Side-chain replacements in a minibinder for a CENP-V/GFA domain protein

The target is a CENP-V/GFA domain-containing protein from Alphaproteobacteria, possibly a single domain of it. Its sequence is: MKIEGGCYCKGVRYRAEGEPIMRAECYCRECQYITGGGNLMMIAMPSSGFEITKGAVKDYKRADLPNGVTRQFCPECGTHLFTRAPGFDIAVIIKLGTLDDLSLYGKADSANYVCDAQPYHRLPDDMPRFQKWMHD

The site spans strands and loops, combining a hydrophobic patch, nearby acidic residues and the C-terminal tail. A 79-residue minibinder meets it with two helices and a loop. The starting sequence is: GKEEERKLMIKIIREAAYFVLLPPDSDKMFSEDEQRFFINILKRIAKDKGLSTDLINEVEEEMKKLTKAEFFKYLESLK

A model of the two together, with the target as the first chain:
């Protein structure tokens, strides 16, 4: 699979090539902040096939979480593009909305952190639901 | 060689487990959904890197019969 994408202002561009590792929906509180109350839809691609082709991201990592993820976003328009998980360097997590061709996403493998879902969320009925990230 | 490929696969399995699965302090078994999802991730990574799935199949068999705590201990014992 070959993915190309970027931020809303087009100042950051990327490509990702390889076998998709996973597709997920996440309802955690951090994802609610990032999306303005929604869920976050993501696709994990092999890091070996990933390249930023234009511009640069800015990093944010919570200082109070030593094993927390690094969130990467466009410094000009604020579009969140990537998440990097410590200890899982073989994958880059790409935010669905940044893909040029959204039809490449297809369907998520799971809905995650449903324990944080709000009454206004409409959880999917056609995939496994996990209370936390990929478990319970 | 085979030894280098095995070491890489062990590293991948451990990294994916700590990213995807619960911390190793539970006496519960993995659900079928948790097992299937984890094993599918490993197989996709192996496919992308051109690696054998033999160790993944062994891990799957152990995962069916170990508690979560025992499984993480098993993963740390791999060599």
């Amino acid at each position: 699979m070959k993915i190309e994408g970027g931020c809303y202002c087009k100042g950051v561009r990327y490509r990702a090539e390889g076998e998709p590792i996973m597709r997920a929906e996440c309802y955690c509180r951090e994802c609610q902040y990032i999306t303005g109350g929604g869920n976050l839809m993501m696709i994990a691609m092999p890091s070996s096939g990933f390249e930023i082709t234009k511009g640069a991201v800015k990093d944010y990592k919570r200082a109070d979480l030593p094993n927390g993820v690094t969130r990467q976003f466009c410094p000009e328009c604020g579009t969140h593009l990537f998440t990097r998980a410590p200890g899982f360097d073989i994958a880059v997590i790409i935010k669905l909305g940044t893909l040029d061709d959204l039809s490449l996403y297809g369907k998520a493998d799971s809905a995650n952190y449903v324990c944080d879902a709000q009454p206004y969320h409409r959880l999917p009925d056609d995939m496994p639901r996990f209370q936390k990230w990929m478990h319970d | 060689g085979k030894e280098e490929e095995r070491k890489l696969m062990i590293k991948i399995i451990r990294e994916a487990a700590y990213f995807v699965l619960l911390p190793p302090d539970s006496d519960k078994m993995f659900s079928e959904d948790e097992q299937r999802f984890f094993i599918n991730i490993l197989k996709r990574i192996a496919k992308d890197k051109g690696l054998s799935t033999d160790l993944i199949n062994e891990v799957e068999e152990e995962m069916k019969k170990l508690t979560k705590a025992e499984f993480f201990k098993y993963l740390e014992s791999l060599k």

All structures and binding outcomes here are predicted, not measured. Each design makes one replacement in the template, meaning the best design so far, and is compared with it. Replaced residues always belong to the binder.

The first design makes I41F in helix 2, where isoleucine rests against the target's M22. Predicted affinity falls far below the template's. The variant cannot be placed reliably on the target, so any reason is an inference: a rigid ring may be too bulky here.

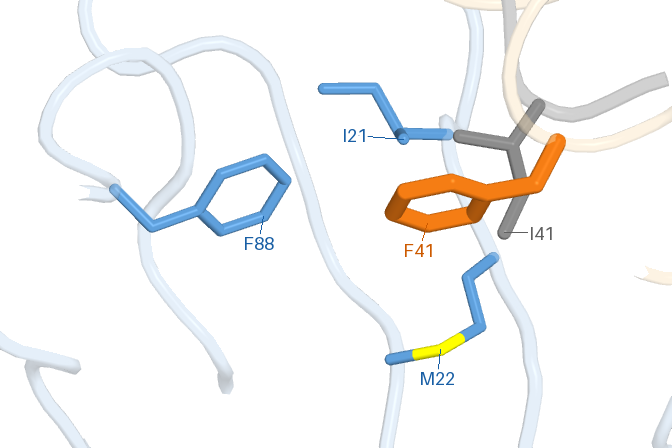
I41F beside the target's I21, M22 and F88, with the old side chain gray, the new one orange and target residues blue. The close-ups each come from a single predicted structure, whose polar contacts are dashed; some don't hold up in repeat predictions, and the text doesn't count them.

K47Y replaces a helix 2 lysine that forms a salt bridge with the target's E19. The binder bearing it is predicted to underperform the template. No dependable binding arrangement emerges, perhaps because neutral tyrosine cannot complement the glutamate's charge.

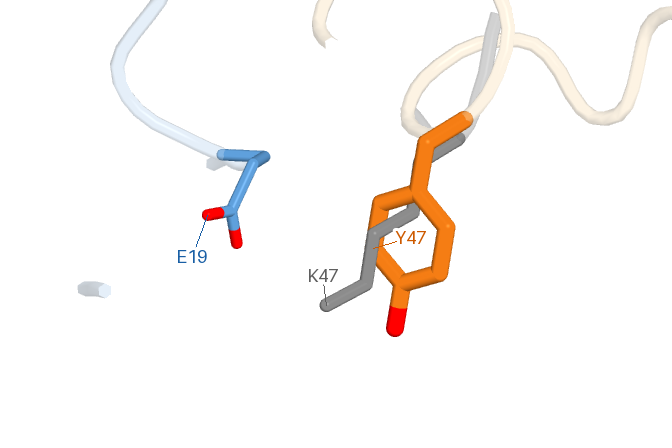
K47Y beside the target's E19.

E34M changes a helix 2 glutamate that touches the target's F130 and H135 and hydrogen-bonds to the backbone of D136, despite that residue's like charge. Of the two, the template is the better predicted binder. The variant's placement is uncertain. Methionine removes the repulsion, but losing the carboxylate's hydrogen bond may cost more.

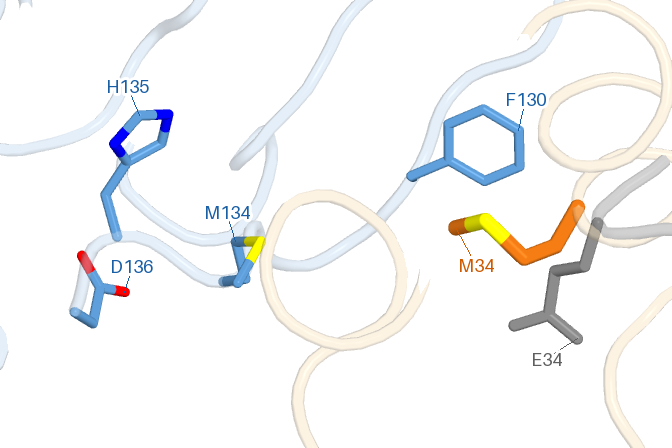
E34M among the target's F130, M134, H135 and D136.

L22T alters a loop leucine lying against the target's H135. Modeling suggests that the binder retains its affinity, and the template is unchanged. Threonine only grazes H135, and the binder's E34 is no longer close to the charge of the target's D136. Leucine's bulk appears dispensable.

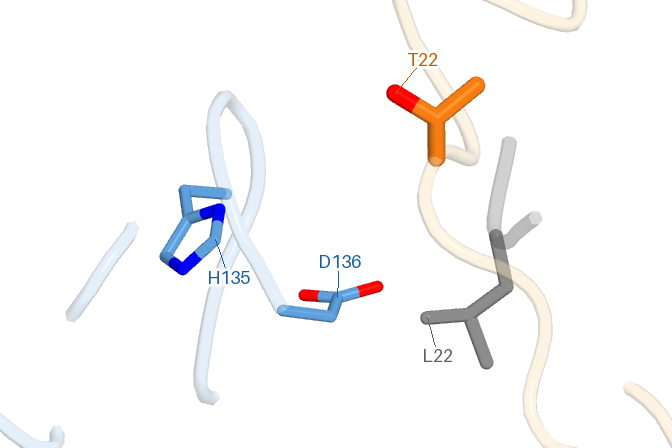
L22T near the target's H135 and D136.

D33F replaces a helix 2 aspartate that meets the target's P128 and F130. Expected affinity drops steeply from the template's. With no trustworthy complex, contacts cannot explain the loss, though nonpolar neighbors evidently do not guarantee that a ring will suit.

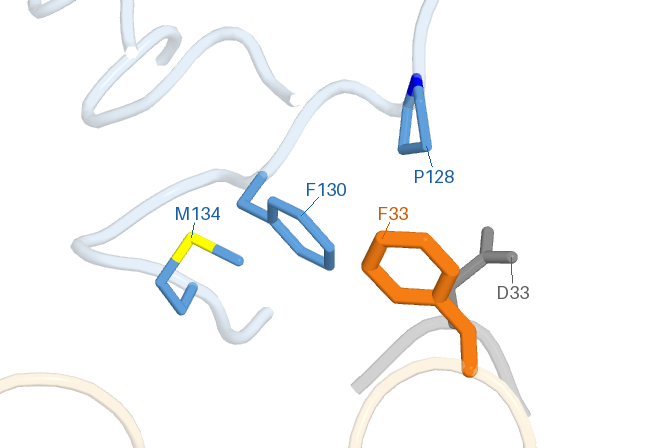
D33F with the target's P128, F130 and M134.

R44M changes a helix 2 arginine that touches the target's I21, hydrogen-bonds to its backbone and forms a salt bridge with D109. This binder is computed to fall far short of the template. Its position on the target is unresolved. Methionine is long and flexible too, but lacks the charge and hydrogen-bond donors that probably matter here.

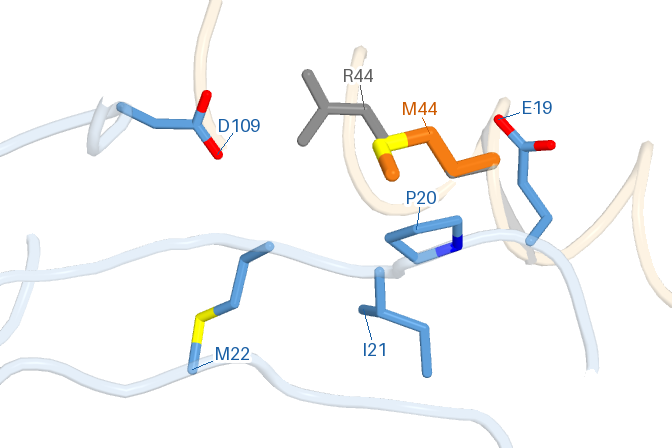
R44M, laid onto the template's pose, near the target's E19, I21 and D109.

F19K replaces a helix 1 phenylalanine nestled among the target's M22, A85, F88, I93 and W133, with a backbone hydrogen bond to W133. Between template and variant, the prediction favors the template by far. No convincing complex forms. Burying a charge in this hydrophobic patch would strip away its water with little compensation, a likely cause.

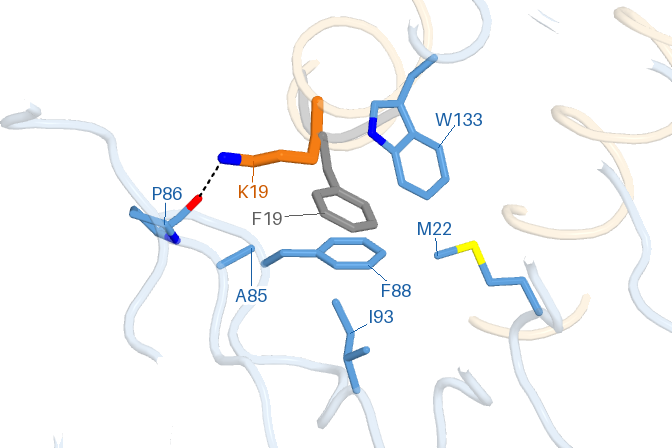
F19K amid the target's M22, A85, F88, I93 and W133.

V20S changes the next helix 1 residue, a valine touching the target's M134. Modeling suggests that the binder gains affinity, and this design becomes the template. Serine keeps the contact, and the binder's F19 and I41 now reach M134 too. A smaller side chain may let that methionine settle closer to the binder.

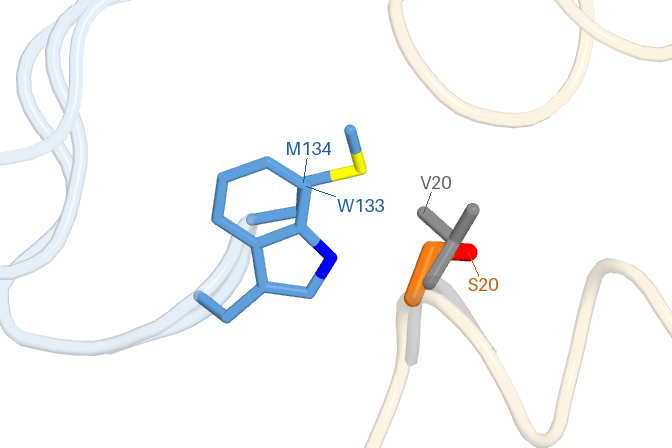
V20S beside the target's W133 and M134.

L22G removes the side chain of the loop leucine, which in this template has a backbone hydrogen bond to the target's H135. Predicted affinity improves, so L22G is carried forward with V20S. Glycine makes only glancing contact with H135, which does not explain the gain. Its backbone freedom may ease the loop's shape.

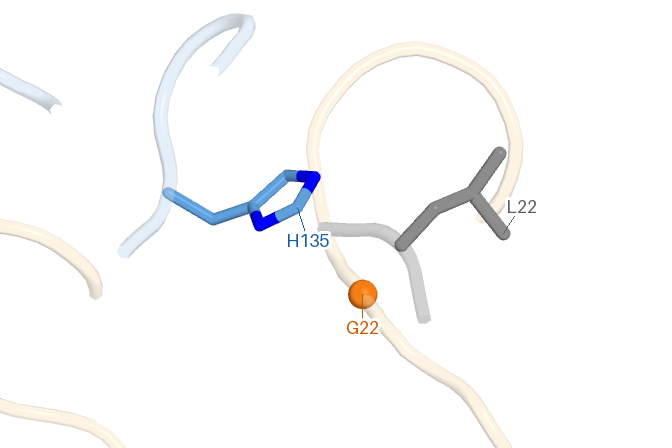
L22G next to the target's H135.

E34F returns to the glutamate that meets the target's F130, H135 and D136 backbone. The binder bearing it is expected to do much worse than the template. Its binding geometry remains uncertain. Like methionine, phenylalanine cannot reproduce the carboxylate's hydrogen bond, and its ring may also crowd the target's tail.

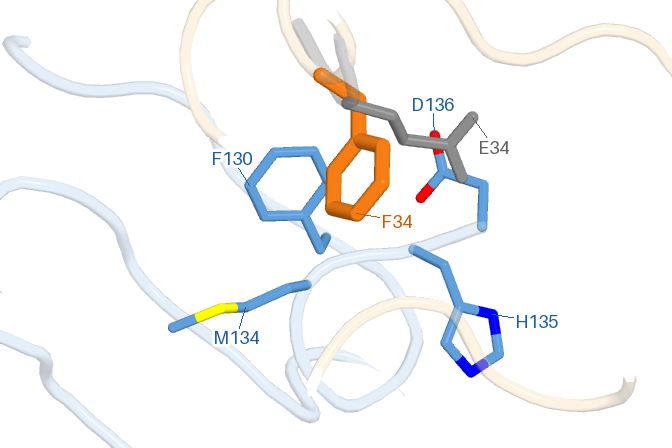
E34F among the target's F130, M134, H135 and D136.

R44K replaces the arginine that links the target's I21 and D109. Neither variant nor template is the clearly better predicted binder, so arginine stays. Lysine still touches I21, loses the backbone hydrogen bond and forms its salt bridge with the target's E19 instead, while the binder's I41 gains contact with I21. Read alongside R44M, this suggests that positive charge matters more than which acid it pairs with.

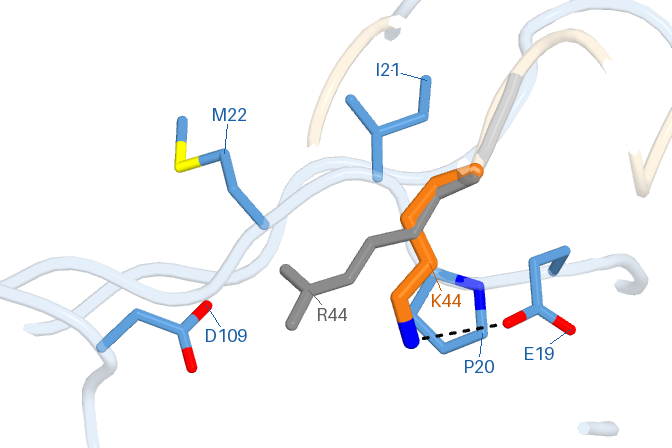
R44K near the target's E19, I21 and D109.

D48E lengthens a helix 2 aspartate that touches the target's E19 and P46 and hydrogen-bonds to the E19 backbone. Modeling suggests a loss of affinity against the template. Glutamate keeps the hydrogen bond and the P46 contact, but the binder's K47 loses its salt bridge to E19, and its I12 leaves the target's I90. One extra methylene may be enough to shift the binder.

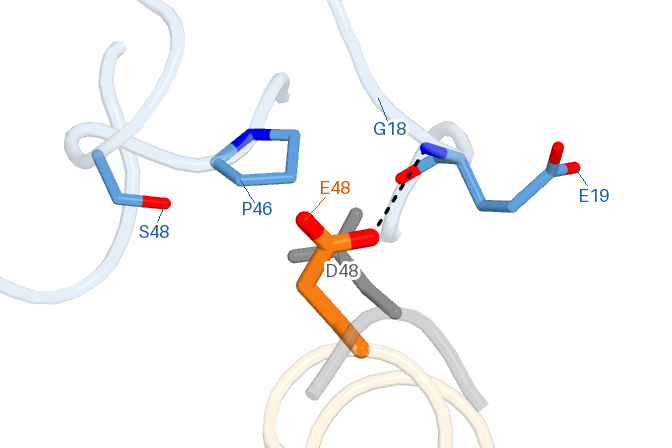
D48E with the target's G18, E19, P46 and S48.

S20Y replaces the helix 1 serine lying against the target's M134. Computed affinity is greatly diminished relative to the template. Tyrosine reaches the target's F88 and W133 as well as M134, but the binder's F19 loses F88 and I93, and its I12 loses I90. The new ring apparently makes its contacts at the expense of more valuable ones.

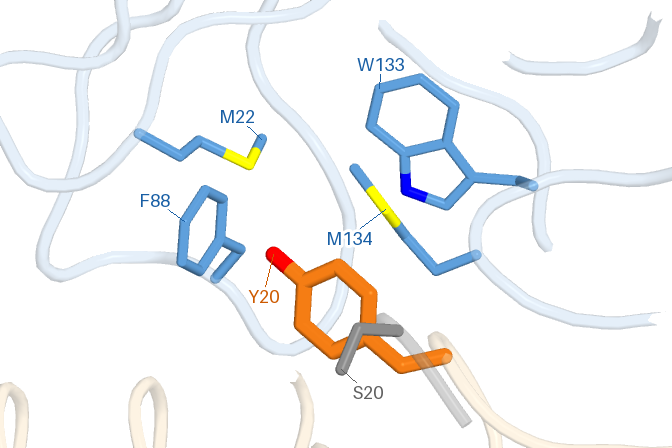
S20Y amid the target's M22, F88, W133 and M134.

D48M revisits the aspartate beside the target's E19 and P46. This binder is predicted to trail the template. Methionine keeps only P46, and the binder's I12, I45 and K47 lose contact with the target's I90, I21 and E19, respectively. Since glutamate also falls short, aspartate's compact length probably matters, beyond its polarity.

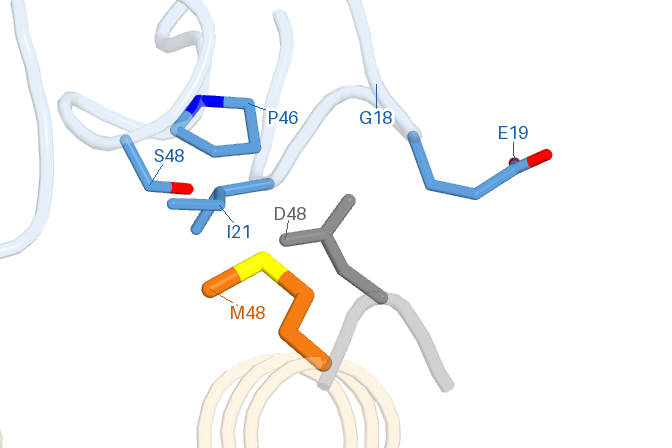
D48M near the target's E19, I21 and P46.

E34Y puts tyrosine in place of the glutamate that touches the target's F130 and H135 and bonds to the D136 backbone. Of the two, the template is by far the stronger modeled binder. Tyrosine contacts F130, M134 and H135, bonding to the H135 backbone instead. The binder's R44 gains the target's E19, but its D33 and F37 lose F130 and its F19 loses M134. Glutamate seems to hold the tail in a way these substitutes cannot.

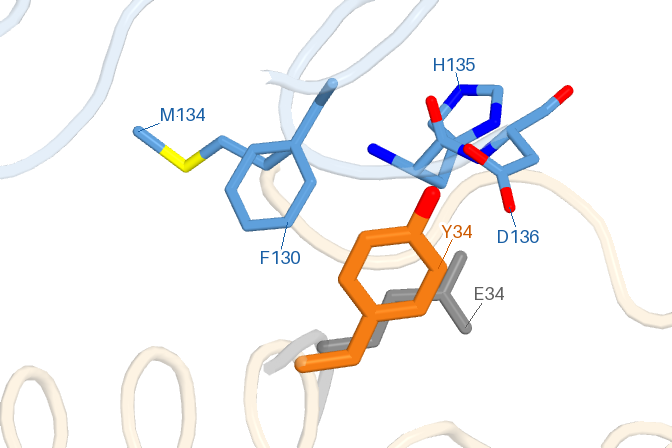
E34Y among the target's F130, M134, H135 and D136.

F37L changes a helix 2 phenylalanine that contacts the target's D109, S110, F130 and M134. Modeling suggests a gain in affinity, and F37L joins the template. Leucine touches only F130. The binder's R44 gains the target's E19, its F19 loses M134, and its E34 is no longer near the charge of D136. Less crowding or repulsion may outweigh the lost contacts.

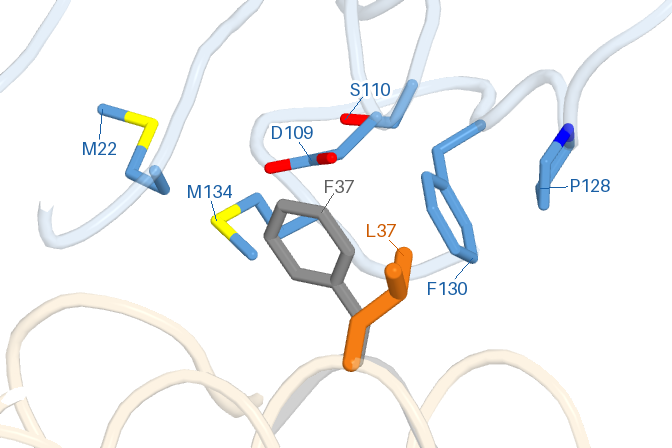
F37L with the target's D109, S110, F130 and M134.

I41F is now made in this template, where isoleucine touches the target's M22 and M134. Predicted affinity declines sharply. The ring meets the target's I21, M22 and F88, and the binder's L37 and K49 gain P128 and I90, respectively. However, its R44 and D48 both lose the target's E19, including D48's hydrogen bond. The ring plausibly levers helix 2 away from that polar anchor.

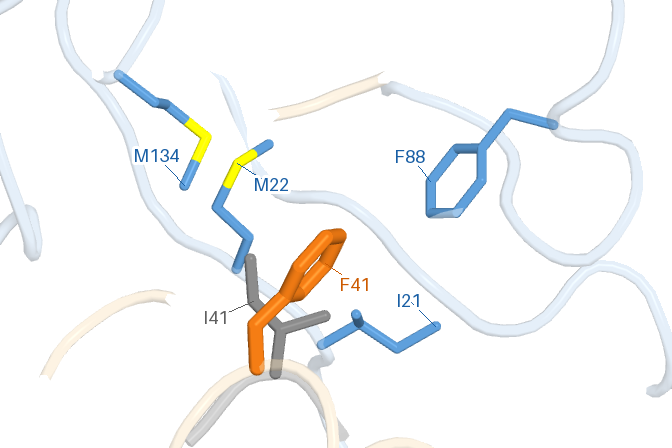
I41F beside the target's I21, M22, F88 and M134.

G22Q adds a side chain to the loop glycine, which in the current template has a backbone hydrogen bond to the target's H135. The binder bearing it is predicted to underperform the template. Glutamine leans on H135 without that bond, and the binder's E34 loses its bond to the target's D136. Glycine may better accommodate the tail's backbone.

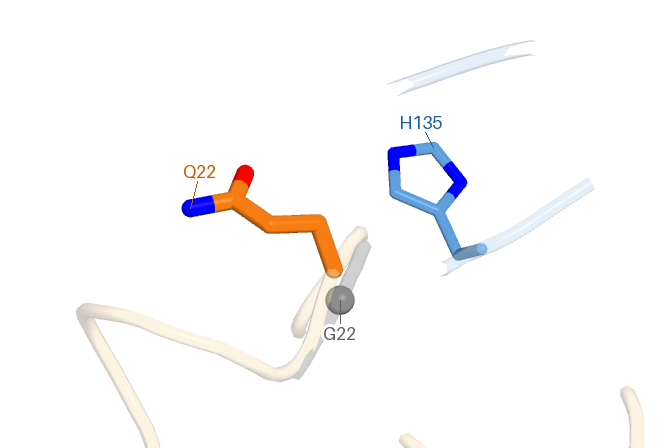
G22Q next to the target's H135.

The best design overall carries V20S, L22G and F37L. It is predicted to bind far better than the start, with a confidently modeled interface. Its sequence is: GKEEERKLMIKIIREAAYFSLGPPDSDKMFSEDEQRLFINILKRIAKDKGLSTDLINEVEEEMKKLTKAEFFKYLESLK

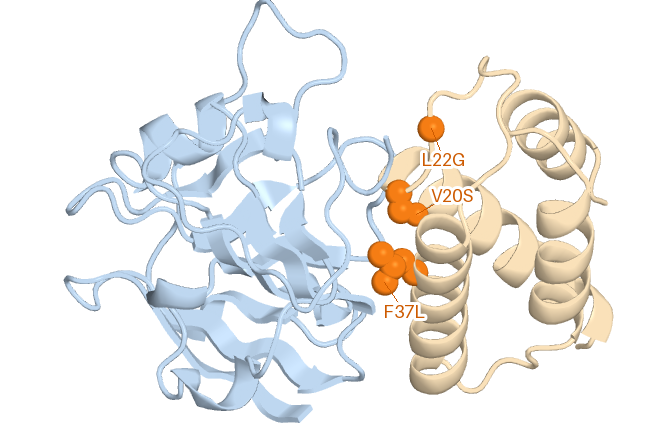
The final complex, with the target pale blue, the binder pale orange and side chains that differ from the start as orange spheres.

For this target, the predictions favor a hydrophobic center, with the binder's aromatic F19 in the patch around the target's M22, F88 and W133, and its aliphatic I41 against M22 and M134. The binder's I12 and I45 add contact with the target's I90, though neither is varied here. Around this center, the predictions favor polar binder residues: glutamate at 34 for the target's D136 backbone, positive charges at 44 and 47 for its D109 and E19, and short aspartates at 33 and 48.

They also favor modest size at three binder positions: serine at 20, glycine at 22 and leucine at 37. The replacements to avoid, by these predictions, are aromatic rings at 20, 33, 34 or 41, lysine at 19, longer side chains at 48, and neutral substitutes for the charged anchors. An added contact appears to be worth little when it displaces those already holding the binder in place.